The target was prephenate dehydrogenase from Chthonomonas.

Target sequence: MRASEERVCPVLFSQVAILGMGLMGTSLGMALRQQGLAQTVVGYDVQPSHLHMASKQGALDKVVGTPVEALADADLVVFAVPPYAIIEQLTCLAPYIPARALVTDLGSVKGAIVQRGEELLGARFVGGHPMAGGTQSGPQAAQPDLFREAAWAIVRSKPFTLKNDPWALRLAAFVEALGAHPLPMEAAQHDHLAALVSHLPHLLSFAFMKTVEAEPERELAKQLAGGSFRDLTRIAAADNALWREIFLQNREELLQALAAFESQLALLRKEIEQN

Starting minibinder: MSSREELREVVREMEEKGAQDDPRLKRFYRALRYILENAENEEILEEIPEDPTFRRAIRALRAAVRELR

The two are predicted to dock like this:
Amino acid sequence: MRASEERVCPVLFSQVAILGMGLMGTSLGMALRQQGLAQTVVGYDVQPSHLHMASKQGALDKVVGTPVEALADADLVVFAVPPYAIIEQLTCLAPYIPARALVTDLGSVKGAIVQRGEELLGARFVGGHPMAGGTQSGPQAAQPDLFREAAWAIVRSKPFTLKNDPWALRLAAFVEALGAHPLPMEAAQHDHLAALVSHLPHLLSFAFMKTVEAEPERELAKQLAGGSFRDLTRIAAADNALWREIFLQNREELLQALAAFESQLALLRKEIEQN
Amino acid sequence: MSSREELREVVREMEEKGAQDDPRLKRFYRALRYILENAENEEILEEIPEDPTFRRAIRALRAAVRELR
């Protein structure tokens, strides 16, 4: 029976341009295509191997050779490049972004990115941060359901509500359609909270690993390690270069979070010493 | 017809025909419902619906919803 073979296919966006085809960019492309949320998904990455893998995994309808080619006819532009590249690429590419396009990023630090994006693009730039991912990187680790049930920050530089912000509301509705949970917040609020619940835990996980590696009997210590150690150090396998840049971009908030943690640790130490 | 009235009519049609449970339409239903619930006034809804891609999606959604019978 072929009576309904050709259906009208509703989409939220006509053409989505994804710049950066690492774990999150490739996973987004896969989700968009598998869920039918975009008519065309176009991808670009400076690394040809990432583009080829993303295409092989079904994340893209079209691969282009330059970032400007990806931007043509886009009505959603997603900067999925590493956080240290977002501001530079926004600065270089803003003149080529169609005026009707919603623009967002996926970076894990928001302050400087949102400020620059709003300066360049006004209200149509809306900061984004899905609280998703694992210890793996690159397109080979991509999953079409990476964002399902994840919190996804929707970020402005100043206080706002979705009720009066059509661009932020459009992004939040898109996030809802992906199966994630949109969380509106200010950039300073985001960076403060992210330092506590994301950046500091990663820093501490690295510190636990370094403590064991400094032990002369580290190989035996690792053999004694149980579930507690494995749980606390699981995220220490994450990309070191990426996390160093995140720490540096949120330095002030991270150091404040670390000081708060050290104060709590000092109280626990005092209790141990007094018993 | 105003943009808000058009959106409410589409959402009502989707709910009446069970589109919220259809694998192809449920994500669009979630997005449209989210917009409708979170927009404070008519002006913001008209900005969103005036996007050419959104208008095309609304027409496509109405056609797809009618096929659920």

All structures and binding outcomes described here were predicted by computation, not measured.

## Variant 1: position 27

R27→P, in the binder's second helix, was favored by the calculation over the starting design. The arginine had rested against target Q35 and A177 and hydrogen-bonded to the backbone of A177 and L178. Proline gave up those bonds, kept the packing and added target L37, while binder I44 lost touch with target D165. A compact nonpolar ring probably suited this leucine and alanine patch better than a long charged chain. The variant became the template, the design on which further changes were made.

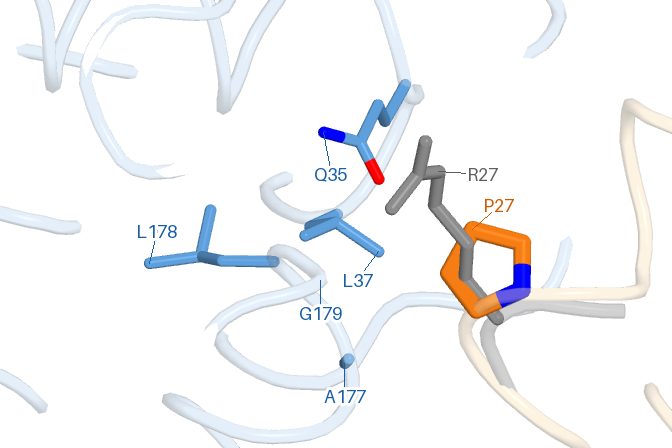
R27→P beside target Q35, L37, A177 and L178, with the old side chain gray, the new one orange and target residues blue. Each close-up shows one of several predicted models, with close polar atoms joined by dashes; the discussion ignores those that don't recur across predictions.

## Variant 2: positions 34 and 44

Y34→F/I44→V came out level with the template, which was kept. In helix 2, phenylalanine met the same target residues as tyrosine: L162, L169, A172, A173, E176 and P182. This suggested that the mostly nonpolar site had little use for the hydroxyl. In helix 3, the shorter valine still reached target N164 and P166.

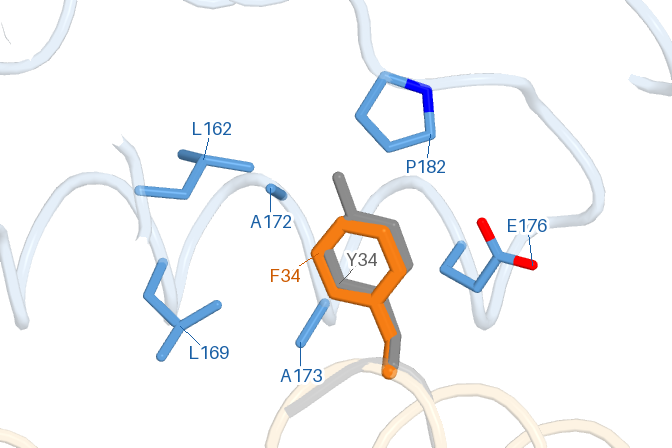
Y34→F among target L162, L169, A172, A173, E176 and P182.

## Variant 3: positions 30 and 34

The calculation disfavored R30→P/Y34→T. In the template, binder R30 in helix 2 formed a salt bridge with target E176 and hydrogen-bonded to its backbone; proline merely leaned against it. Threonine retained only E176 from the tyrosine's partners, although binder N38 picked up target L162 and L169. Either loss could have been responsible, as could strain from another proline in the helix.

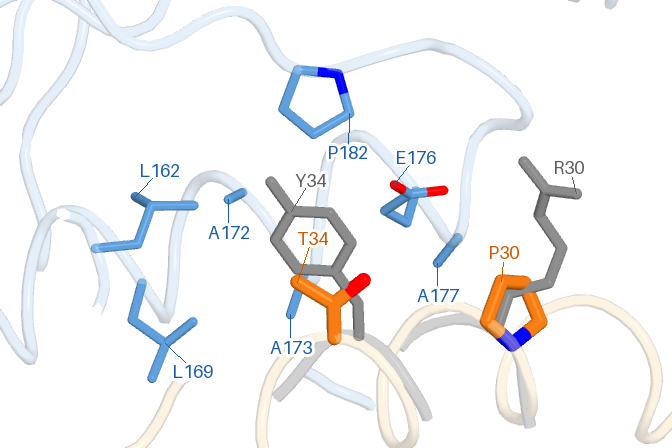
R30→P/Y34→T near target L162, L169, A173 and E176.

## Variant 4: positions 30 and 61

R30→E/L61→A was strongly disfavored. Glutamate replaced the salt bridge with a negative charge close to the likewise negative target E176. In helix 4, alanine lost the leucine's contact with target P10, and binder F28 also parted from target L37. Repulsion and lost packing may both have contributed.

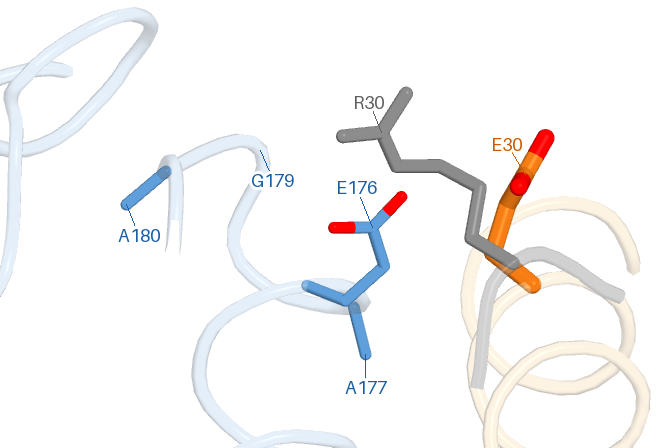
R30→E beside target E176, A177, G179 and A180.

## Variant 5: positions 30 and 60

R30→K/A60→V was disfavored relative to the template. Lysine kept the positive charge, the packing and the backbone hydrogen bond to target E176, but not the salt bridge. Valine in helix 4 touched target P10, as alanine had. Arginine's broad guanidinium group may have been better at engaging backbone and side chain together, though the extra bulk at binder position 60 could also have been costly.

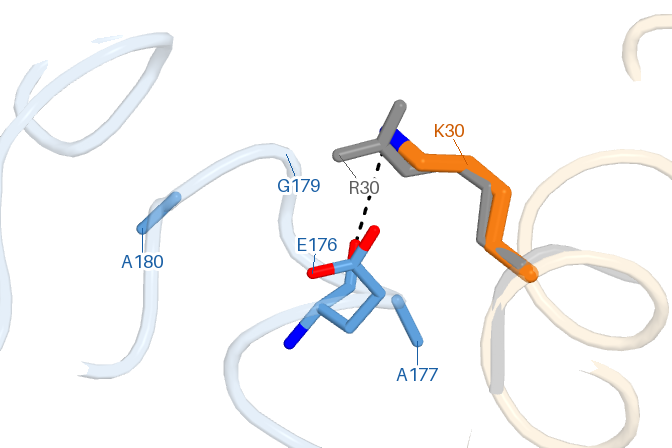
R30→K beside target E176, A177, G179 and A180.

## Variant 6: positions 40 and 47

The calculation was indifferent to E40→N/E47→D. Binder E40, in a loop, had lain against target K163 with a hydrogen bond between their backbones, and E47 in helix 3 had met target P166. Both shorter replacements only grazed those partners. New contacts from binder N38 to target L162 and binder I44 to target K163 may have compensated. The template stayed.

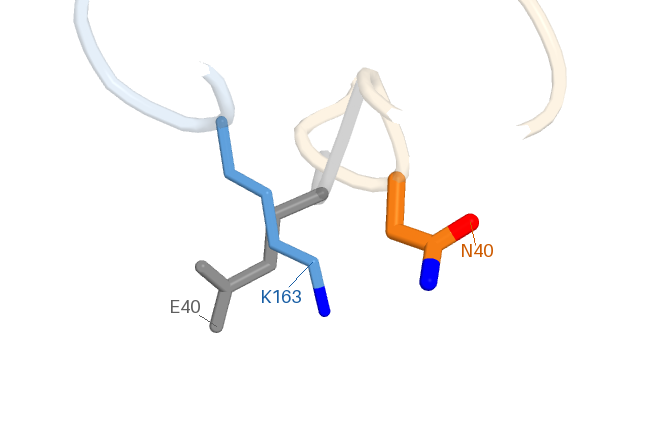
E40→N next to target K163.

## Variant 7: positions 34 and 47

Y34→V/E47→P was heavily disfavored by the calculation. The binder could not be placed reliably on the target, so there were no new contacts to interpret. A small branched valine was unlikely to cover the tyrosine's broad site, and proline might have disturbed helix 3, where glutamate had touched target P166.

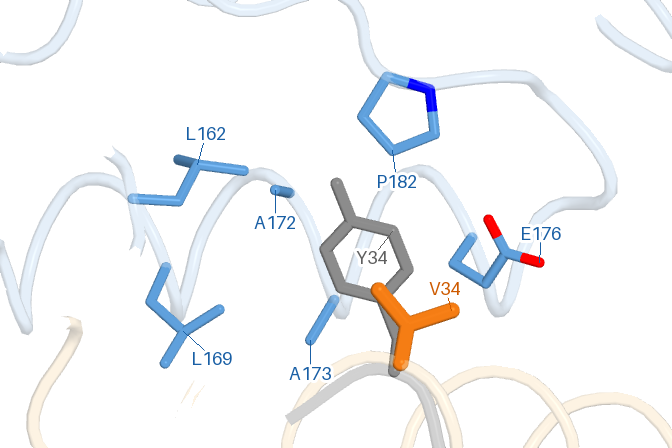
Y34→V, laid onto the template's pose, near target L162, L169, A173 and P182.

## Variant 8: position 57

The calculation favored A57→L, in helix 4. Alanine had only brushed target P10 and V11, whereas leucine settled against P10; binder I44 also gained target K163. The longer nonpolar side chain probably closed a gap over the proline ring. This variant became the template.

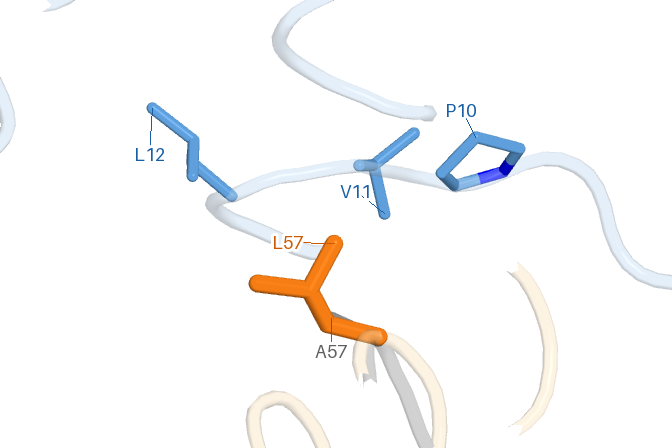
A57→L beside target P10, V11 and L12.

## Variant 9: position 34

Y34→F alone was neither favored nor disfavored, and the template kept its tyrosine. The ring's target partners were all unchanged, supporting the inference that aromatic bulk mattered here and the hydroxyl was dispensable.

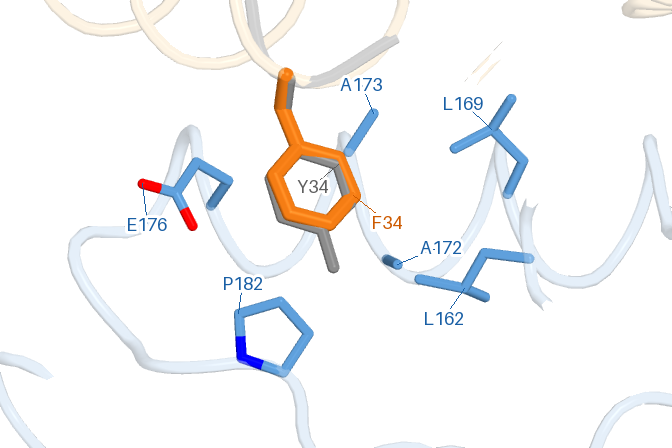
Y34→F with target L162, L169, A173 and P182.

## Variant 10: positions 34 and 67

Y34→F/E67→R tied with the template and was not adopted. Phenylalanine again reproduced the tyrosine's contacts. Binder E67, in helix 4, had no stable partner, and arginine only skimmed target E5, E6 and R7, forming no salt bridge with either glutamate. Binder A31 lost its contact with target L12.

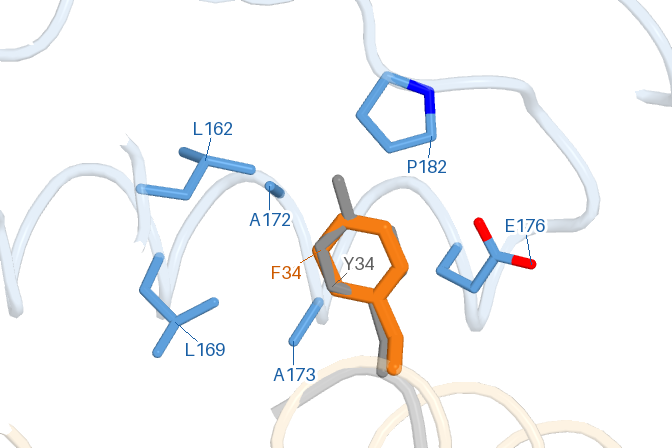
Y34→F facing target L169, A172, A173 and E176.

## Variant 11: positions 4 and 34

R4→G/Y34→F was favored, and both changes entered the template. Position 4, in helix 1, had no lasting target contact before or after, and phenylalanine occupied the usual site. Elsewhere, binder T53 gained target S14, and binder I44 lost target K163. Because Y34→F alone had been neutral, the gain presumably involved the glycine, by itself or in combination, but the contacts did not explain it.

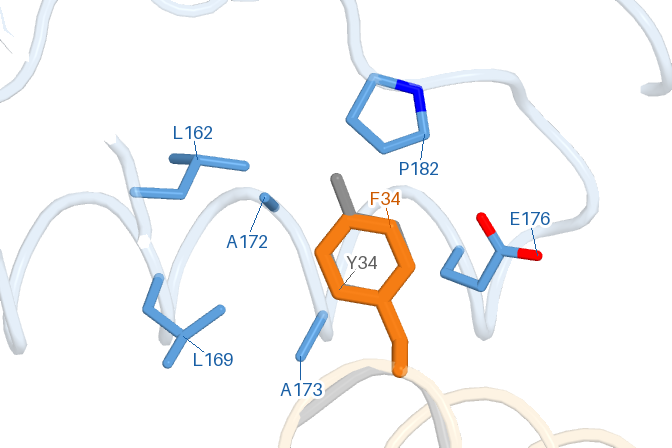
Y34→F amid target L162, L169, E176 and P182.

## Variant 12: positions 46 and 47

E46→R/E47→P, both in helix 3, made no appreciable difference, so the template stood. Neither residue at position 46 engaged the target steadily. Proline dropped the contact with target P166, while binder I44 regained target K163. Tolerance of this proline pointed to Y34→V as the likelier problem in variant 7, although the surrounding sequence differed.

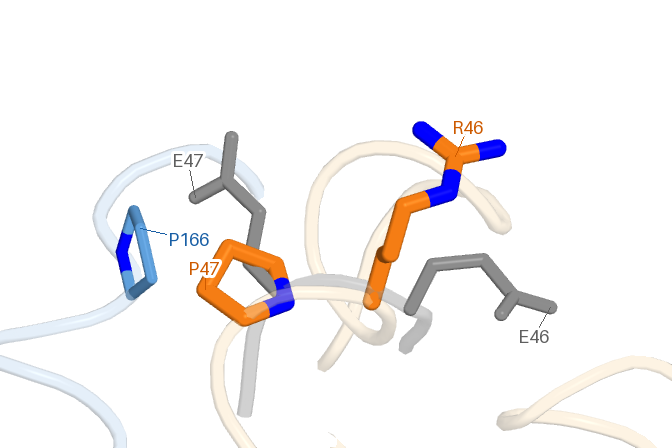
E46→R/E47→P with target P166.

## Variant 13: positions 44 and 67

With I44→V/E67→R, the calculation showed no preference, and the template was retained. Valine held target N164 but lost P166, and position 67 had no settled contact with either side chain. Binder T53 gained a hydrogen bond to target R100. These shifts were apparently minor or offset each other.

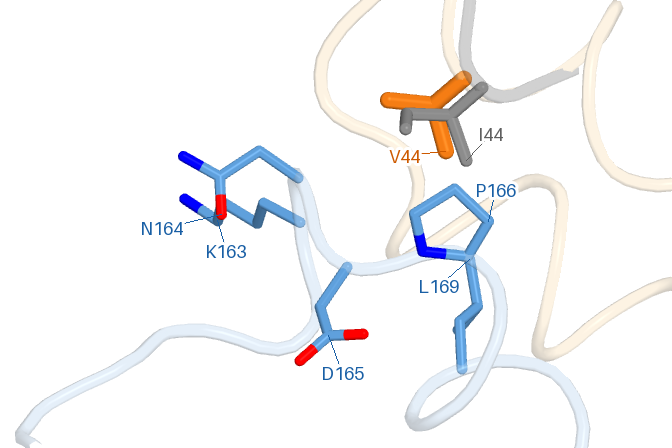
I44→V near target K163, N164, D165, P166 and L169.

## Variant 14: position 17

K17→R, in helix 1, was neutral and was not carried forward. Neither side chain made a persistent target contact, so exchanging one positive residue for another probably left the interface undisturbed.

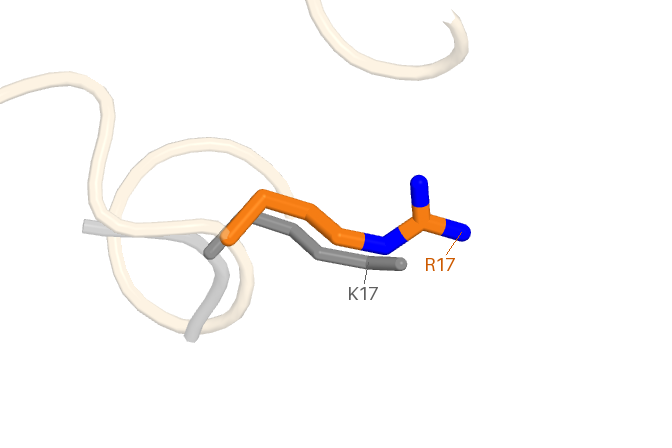
K17→R, with no target residue close enough to be drawn.

## Variant 15: positions 27 and 53

P27→S/T53→I was disfavored by the calculation. Serine stayed against target A177 and hydrogen-bonded to its backbone and to Q35, but lost L37. In helix 4, threonine had nestled against target F13 and S14 and hydrogen-bonded to D75; isoleucine, lacking a hydroxyl, made only glancing contact with target L12, S14 and D75. Binder E47 also left target P166, and binder D51 no longer sat near the like-charged target D75. Lost nonpolar packing at position 27 and lost polar fit at 53 were both plausible causes.

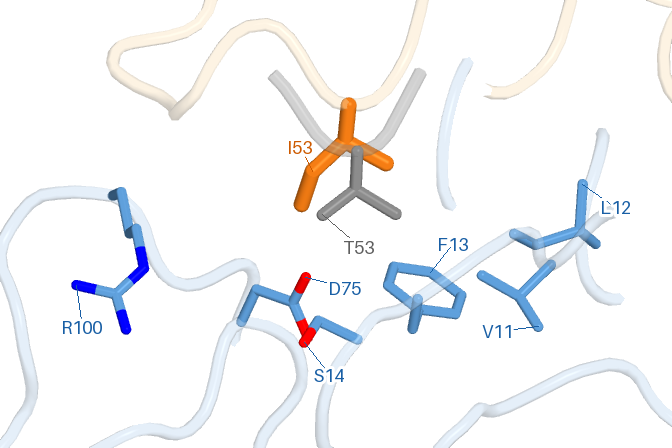
T53→I near target L12, F13, S14, D75 and R100.

## Variant 16: positions 24 and 61

The calculation disfavored R24→F/L61→A. Binder R24, in a loop, had lacked a steady partner, while phenylalanine lay against target R7 and C9. Nearby, binder D22 gained a salt bridge to target R7, and binder L25 and P27 reached target P10 and Q35, respectively. However, alanine at 61 lost target P10, binder F28 lost target L37, and binder I44 and E47 both lost target P166. Both variants containing L61→A had been disfavored, suggesting that the leucine mattered, though it was never changed alone.

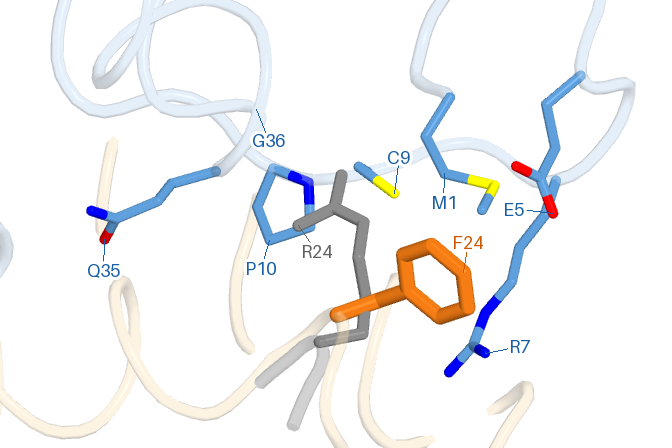
R24→F near target R7, C9, P10 and Q35.

## The final design

The best design was variant 11, which carried R4→G/R27→P/Y34→F/A57→L and was strongly favored by the calculation over the start, with a confidently predicted interface.

Final sequence: MSSGEELREVVREMEEKGAQDDPRLKPFYRALRFILENAENEEILEEIPEDPTFRRLIRALRAAVRELR

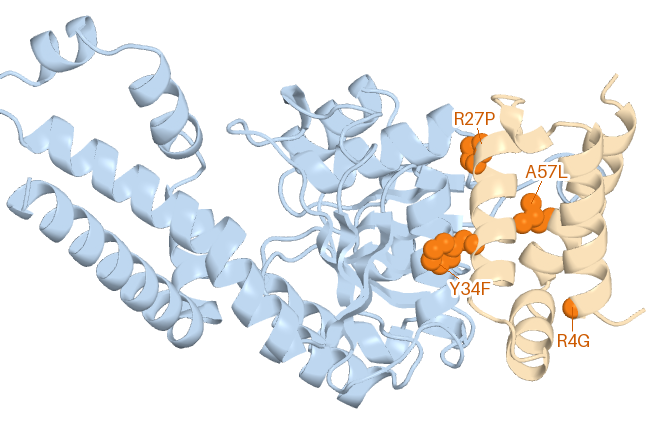
The final complex, with the target pale blue, the binder pale orange and side chains that differ from the start as orange spheres.

Binder helices 2 and 4 carried most of the modelled interface. In helix 2, F28 covered target P10, V11, L12 and L37, while A31 and I35 met target A173. The predictions favored proline at 27 beside target L37, arginine at 30 against target E176, and an aromatic ring, tyrosine or phenylalanine, at 34. In helix 4, they favored leucines at 57 and probably 61 around target P10, and threonine at 53 within hydrogen-bonding reach of target D75. The preferences at 30, 53 and 61, and the need for a ring at 34, were inferred from paired changes.

Binder positions 17, 40, 44, 46, 47 and 67 tolerated substitution without evident gain. Overall, the predictions favored preserving the nonpolar packing and its polar anchors, and avoiding a small residue at 34, alanine at 61, isoleucine at 53, or any of the replacements tried at 30, especially a negative one.